The binder covers a largely helical surface of its target, a bacterial cation-binding protein. Exposed tryptophans, prolines and a methionine make part of this surface hydrophobic, while arginines, a glutamate and a lysine form a charged stretch beside them.

The target sequence is: MKPIGPLMWEHRLIERMIALLSSELDAFTQTNVFHLDFLRQAIDFLRTYADKTHHGKEEKIFFRELFNKPLSPEHRRILNELIDEHETARKLVASLDQAVREAEPQKQANAQTISELVRGIVDFYPCHIKKEDQVIFYPAQDYLTKDEQDNMLAEFWEFDRRLIHEKYQEIVSGMESRLKA

The starting design, a 92-residue minibinder, is: SKKKLEEAGDKLSSLFLSGQLKEKMEELQKKVEELVKEAKENGLTEEEIQKKLEEIVKEVKDDDIDEEVIKLYAEESFDYAYYRVNMSLQNQ

Computed backbone of the complex, before any changes:
């Protein structure tokens, strides 16, 4: 078993969400209406599953280990690009979240802003995923021993196990802070 | 080859990005999960697992989806499913 297997499987689920967002965008061009509950669910998926979980394992485990290897200059450059792209995606999703929070259900305020941000997300992820799958994940295996790959899988499992607890601890802390304000 | 792998990867991503996910991919995932259980219970070798994955790919064959695309997803799905079950047992 290889650490790229779970990571690429997660890409397939992210791609399914991108397809749903693309369909919503197409529907918007015909109806001029976004479904805000759909967007809230998509934002939660993008922030939790795609970013905190998936990008978190990539940056804190997979890419960290690769940076300890004698990377080619090209592989090192692309790893840094991917990390920067994660921040770009994070900012896009945060902007979309703000726009959706400001929207009124009946008036669809910020509809053009929401449309542009959804389009940005839909255009971003396919190229980002392809770069990870084909330029880094497959070639990166040549840098890793069997034992290193087995250790990464164990770290992935522990990362996933902790995430639900950390997420809701942060949620509760945030709610407590707002109450004190 | 590298080019053939890249072409299959592109087609696989395009299938999932299209929003036209086929029942065949869900059927494939279910069959792979069953194979993971069998592999753990019977201690299947890597060679035996590979042969059974090839059988699953043939069973799920679809005229609209290249066999290499189905195989690529089967491999990703196996690693994912095995990872989840195997790590769970280590913590028991």

The binder's first helix lies across target Arg12, Glu15, Arg16, Lys130 and Gln134, and its fourth helix runs over target Pro6, Trp9 and Trp157. All structures and binding changes here are computed rather than measured, reflecting how a predictive model rates each interface. Each variant is built from, and compared with, the template, meaning the best design so far. Swapped residues always belong to the binder.

The first variant changes phenylalanine 16 to tryptophan and leucine 17 to isoleucine, and it scores far below the template. In the template, binder Phe16 rests against target Arg12, Glu15 and Arg16, while Leu17 meets target Glu15, Ile18 and Pro126. Charged side chains have hydrocarbon stems that a ring can lie on, and a larger ring may fit these poorly. The variant cannot be placed reliably on the target, however, so the cause is uncertain.

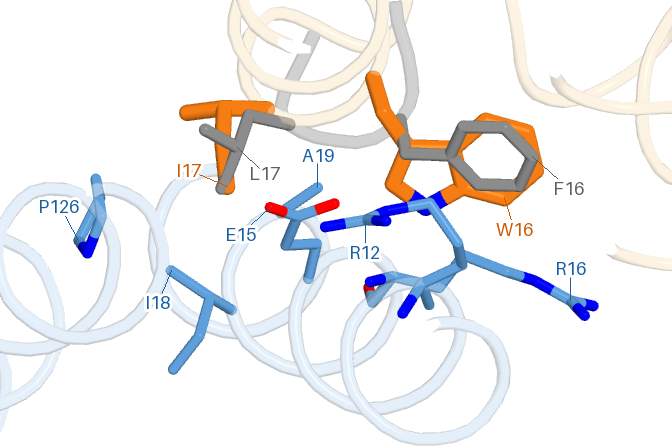
Phenylalanine 16 to tryptophan and leucine 17 to isoleucine, with old side chains in gray, new ones in orange, and target residues including Arg12, Glu15, Arg16 and Ile18 in blue. Dashes in these pictures mark polar contacts in a single prediction; only those that persist from model to model count as bonds in the text.

Pairing leucine 17 to isoleucine with serine 18 to alanine is predicted to impair binding. Ile17 keeps target Glu15 and Pro126 but loses Ile18, and binder Ser13 gives up its hydrogen bond to target Arg12. Position 18 only grazes target Ala19 with either side chain. Isoleucine branches closer to the backbone than leucine, which may leave it the wrong shape for this patch, although the two swaps are not tested apart.

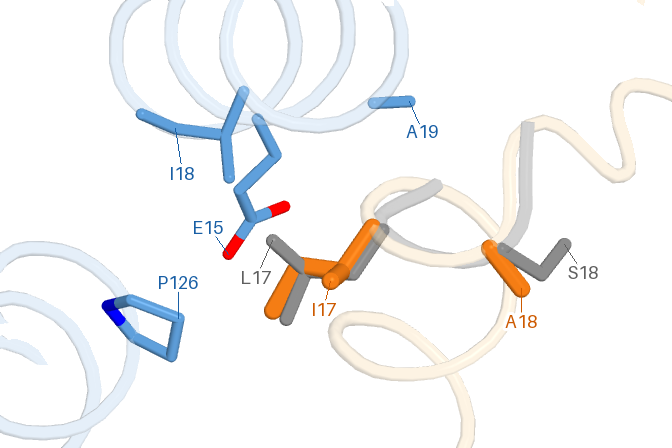
Leucine 17 to isoleucine and serine 18 to alanine, beside target Glu15, Ile18, Ala19 and Pro126.

Glycine 19 to valine, leucine 72 to alanine and serine 88 to lysine are together disfavored by the calculation. Val19, in a loop, and Lys88 make fuller contact with target Ala19 and Trp157, respectively, while Ala72 loses a faint touch on target Tyr138. New salt bridges also join binder Glu26 to target Arg16 and binder Arg84 to target Asp160. These changes are mostly gains and do not explain the result.

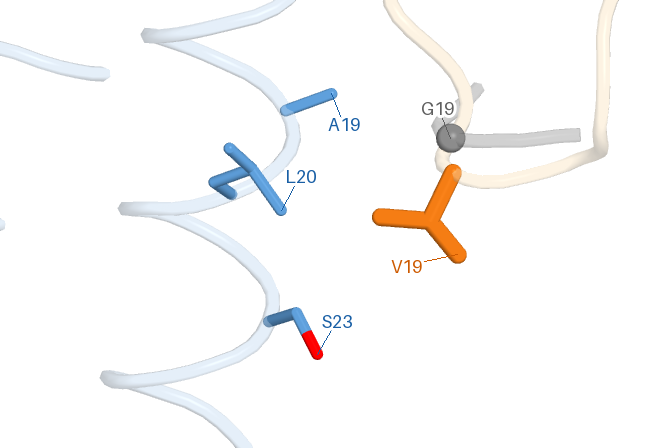
Glycine 19 to valine, near target Ala19, Leu20 and Ser23.

A variant combining leucine 12 to methionine, leucine 72 to asparagine and serine 77 to aspartate scores far below the template and yields no dependable model of the complex. Originally, binder Leu12 leans on target Arg12, Leu72 brushes target Tyr138, and Ser77 brushes target Trp9. A charge beside that tryptophan could be costly to shield from water, but either of the other swaps may contribute.

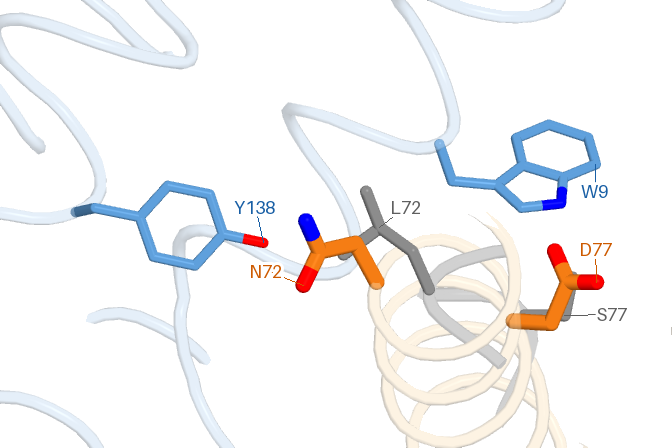
Serine 77 to aspartate and leucine 72 to asparagine, with target Trp9 and Tyr138.

The calculation strongly disfavors serine 13 to glutamate combined with leucine 17 to isoleucine and glutamate 76 to glutamine. The small hydroxyl of binder Ser13 hydrogen bonds to target Arg12 and Glu15, whereas Glu13 brings a negative charge close to target Glu15 and Asp133. Repulsion is a likely part of the penalty. In addition, Ile17 again misses target Ile18, and Gln76 reduces a salt bridge with target Arg12 to a hydrogen bond. The starting design remains the template.

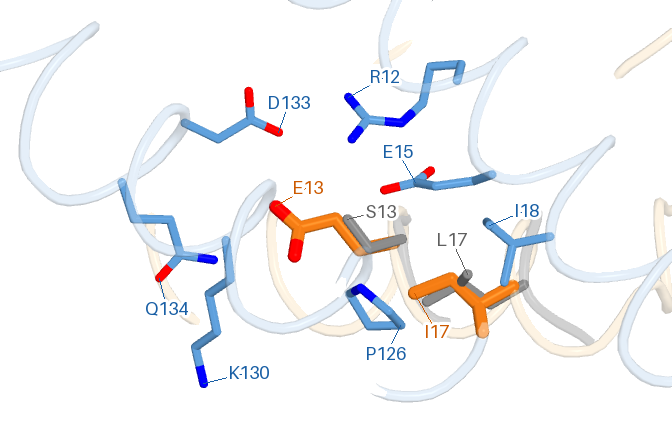
Serine 13 to glutamate and leucine 17 to isoleucine, among target residues including Arg12, Glu15, Ile18 and Asp133.

Changing lysine 22 to leucine, glutamate 76 to methionine and serine 77 to threonine is predicted to improve binding. Binder Glu76 touches target Met8 and pairs with Arg12. Met76 gives up the salt bridge but spreads across target Gly5, Met8, Trp9 and Arg12, and Thr77 sits more fully against Trp9 than serine does. On the second helix, Leu22 reaches target Arg16, where lysine has no lasting contact, and binder Glu26 forms a salt bridge with the same arginine. Better nonpolar coverage and the removal of a positive charge near Arg16 may both help. All three swaps enter the template.

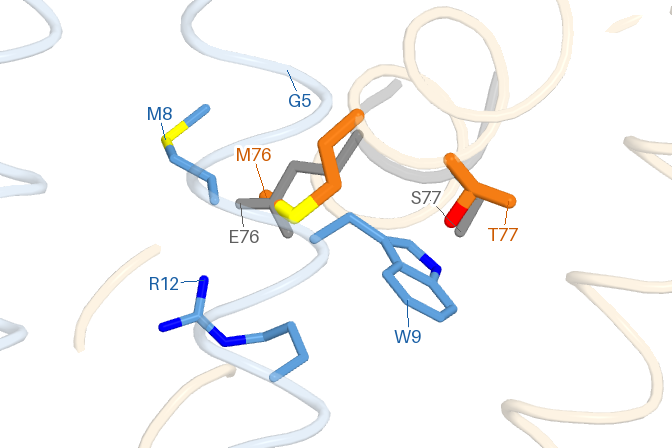
Glutamate 76 to methionine and serine 77 to threonine, with target Gly5, Met8, Trp9 and Arg12.

With glutamate 26 to alanine and tyrosine 73 to leucine, the next variant scores below this new template. Ala26 cannot keep the salt bridge to target Arg16. Binder Tyr73 lies against target Trp9 and Arg12 and hydrogen bonds to the tryptophan, but the shorter Leu73 holds neither. Binder Met25 takes over from Gln29 against Trp9, which apparently does not make up for these losses.

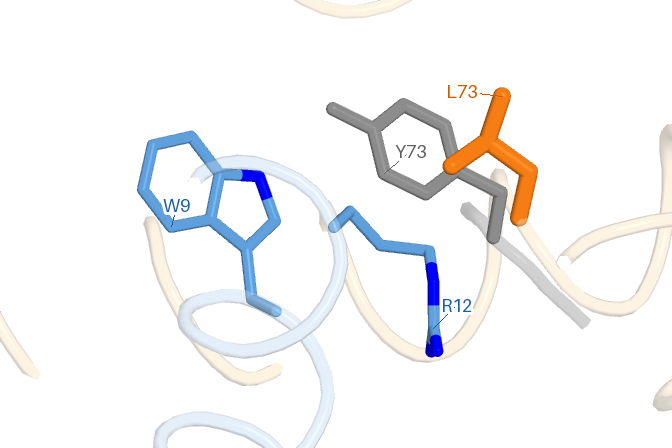
Tyrosine 73 to leucine, beside target Trp9 and Arg12.

Serine 18 to leucine, glycine 19 to methionine and aspartate 79 to tryptophan are together predicted to impair binding severely. In the template, binder Ser18 and Gly19 skim target Ala19, and Asp79 touches target Met1. Every swap adds bulk, so crowding or a disturbed loop is plausible, but the variant's placement is too uncertain to tell.

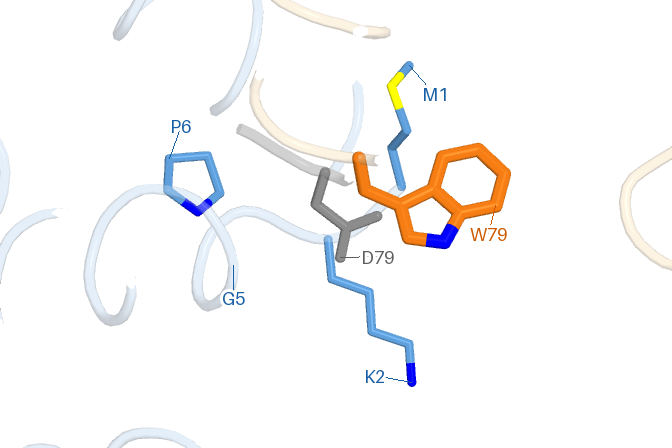
Aspartate 79 to tryptophan, with the variant overlaid on the template's pose, near target Met1, Lys2, Gly5 and Pro6.

The variant carrying glycine 9 to leucine and isoleucine 70 to leucine scores above the template. Binder Gly9, lacking a side chain, scarcely reaches target Gln134, whereas Leu9 settles against both Gln134 and Tyr138. Leucine also suits a helix better than glycine does. Position 70 stays off the target with either residue, so position 9 is the likelier source of the gain, though an effect within the binder's fold cannot be excluded. Both swaps are carried forward.

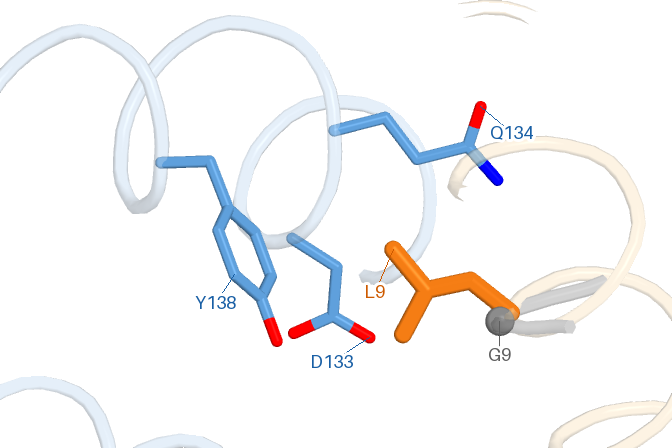
Glycine 9 to leucine, with target Asp133, Gln134 and Tyr138.

Swapping aspartate 10 to glutamine and aspartate 79 to asparagine is disfavored by the calculation. Binder Asp10 makes a salt bridge with target Lys130 and a hydrogen bond to target Gln134, and the neutral Gln10 hardly reaches either. Asn79 keeps target Gly5 but loses Met1, and the hydrogen bond from binder Ser13 to target Arg12 disappears. The lost charge pair is a reasonable explanation, although no variant isolates it.

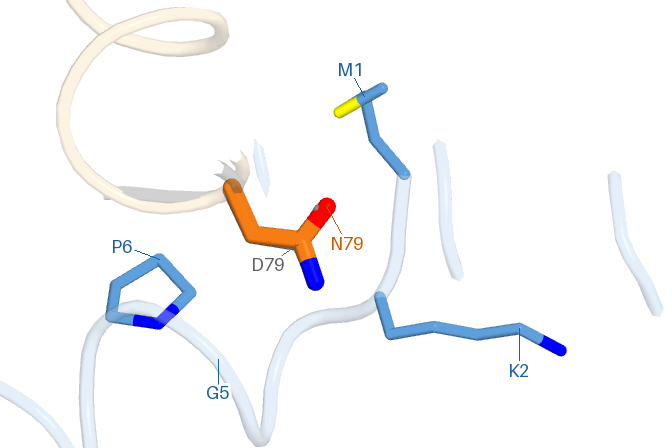
Aspartate 79 to asparagine, near target Met1, Lys2, Gly5 and Pro6.

Serine 18 to threonine with leucine 21 to histidine leaves predicted binding about the same. Position 18 still only grazes target Ala19, and loop position 21 has no regular partner on the target before or after. Binder Met87 slips off target Ala154 at no evident cost. The template is kept.

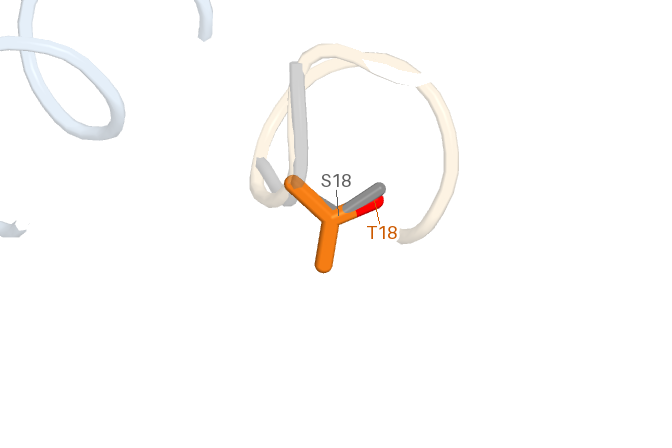
Serine 18 to threonine, with no target residue close enough to be drawn.

Methionine 76 to tyrosine with serine 88 to leucine scores below the template. Tyr76 retains target Gly5 and Met8 and gains a hydrogen bond to target Tyr138, but it leaves Trp9 and Arg12. Binder Asp79 also loses target Gly5, while position 88 touches target Trp157 with either side chain. A rigid ring may be less able than flexible methionine to follow this surface.

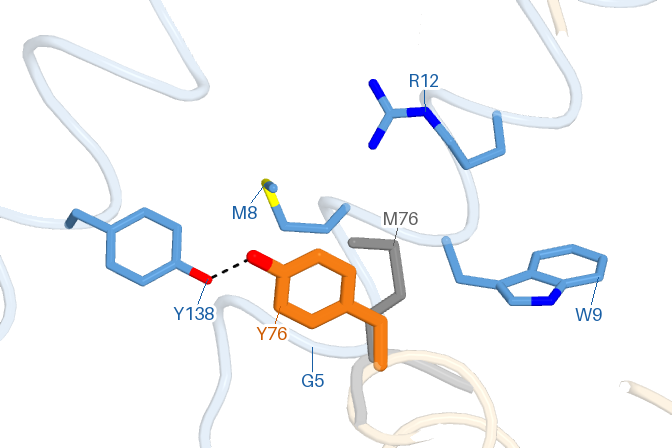
Methionine 76 to tyrosine, among target Gly5, Met8, Trp9, Arg12 and Tyr138.

A variant with glutamate 68 to alanine and serine 88 to alanine scores about level with the template and is not adopted. Position 68 lies outside the interface, and Ala88 meets target Trp157 more lightly than serine does. The serine hydroxyl therefore seems to contribute little.

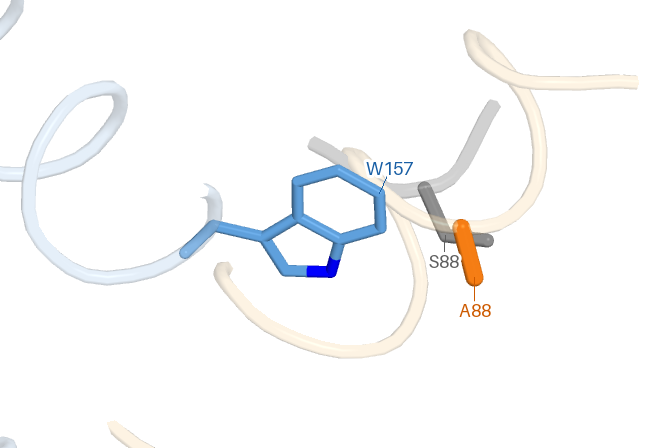
Serine 88 to alanine, beside target Trp157.

Combining serine 18 to threonine with valine 85 to alanine makes little difference to predicted binding, and the template stands. Position 18 remains at the edge of target Ala19, and neither residue at 85 engages the target. Elsewhere, binder Tyr83 gains a hydrogen bond to the backbone of target Phe156 and binder Gln90 meets target Trp157, while binder Met87 loses target Ala154. These shifts may be minor or may cancel.

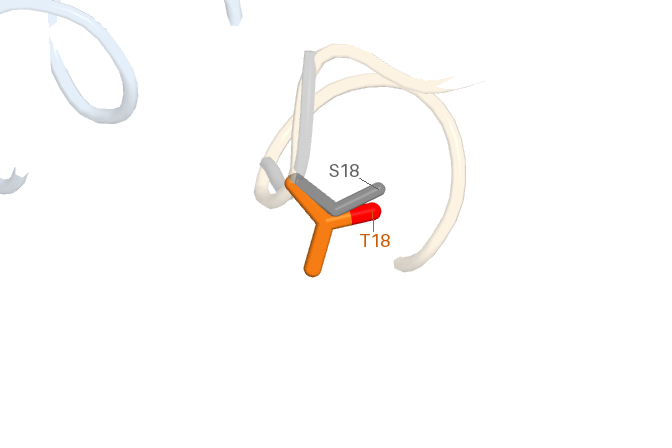
Serine 18 to threonine, with no target residue within drawing range.

Leucine 9 to alanine together with tyrosine 80 to glycine scores far below the template, and no trustworthy bound arrangement emerges. In the template, binder Leu9 covers target Gln134 and Tyr138, and Tyr80 covers target Pro6 and Trp9. The swaps presumably strip packing from both main contact helices, and glycine may also loosen the fourth helix.

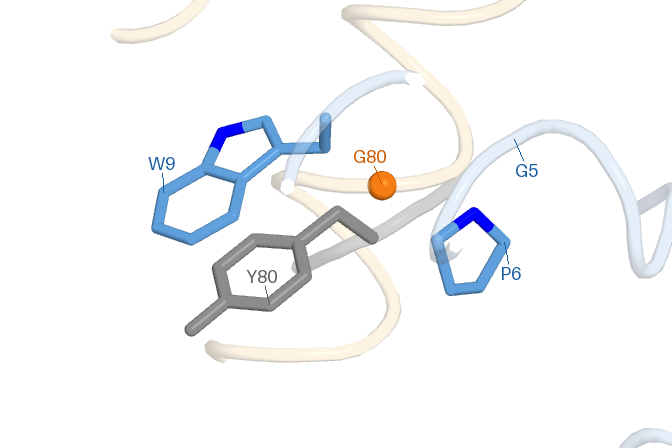
Tyrosine 80 to glycine, with target Gly5, Pro6 and Trp9.

The best design overall carries glycine 9 to leucine, lysine 22 to leucine, isoleucine 70 to leucine, glutamate 76 to methionine and serine 77 to threonine. It scores far above the starting design, and its interface is predicted with confidence.

Its sequence is: SKKKLEEALDKLSSLFLSGQLLEKMEELQKKVEELVKEAKENGLTEEEIQKKLEEIVKEVKDDDIDEEVLKLYAEMTFDYAYYRVNMSLQNQ

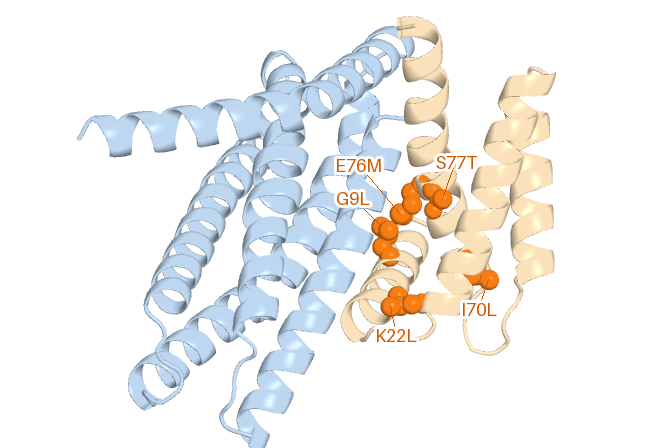
The whole final complex, with the target in pale blue, the binder in pale orange and the side chains that differ from the start as orange spheres.

Against this target, the predictions favor a binder that surrounds target Trp9 with uncharged side chains: flexible methionine at 76, threonine at 77, and tyrosines at 73 and 80. They also favor leucine at 9 against target Gln134 and Tyr138, phenylalanine at 16 over target Arg12, Glu15 and Arg16, and leucines at 17 and 22 against target Ile18 and Arg16. The preferred polar residues complement their neighbors, with aspartate at 10 for target Lys130, glutamate at 26 for target Arg16, and a small, neutral serine at 13. Binder Tyr83 and Met87 cover the region around target Trp157 but are never varied, while positions 18, 21, 68, 85 and 88 tolerate at least one substitution.

Because the swaps come in groups, each of these assignments is an inference. Taken together, the predictions argue against placing an acid near target Glu15 and Asp133, neutralizing the acids at binder positions 10 and 26, using isoleucine at 17 or tyrosine at 76, and cutting back the aromatic side chains that lie on target Trp9.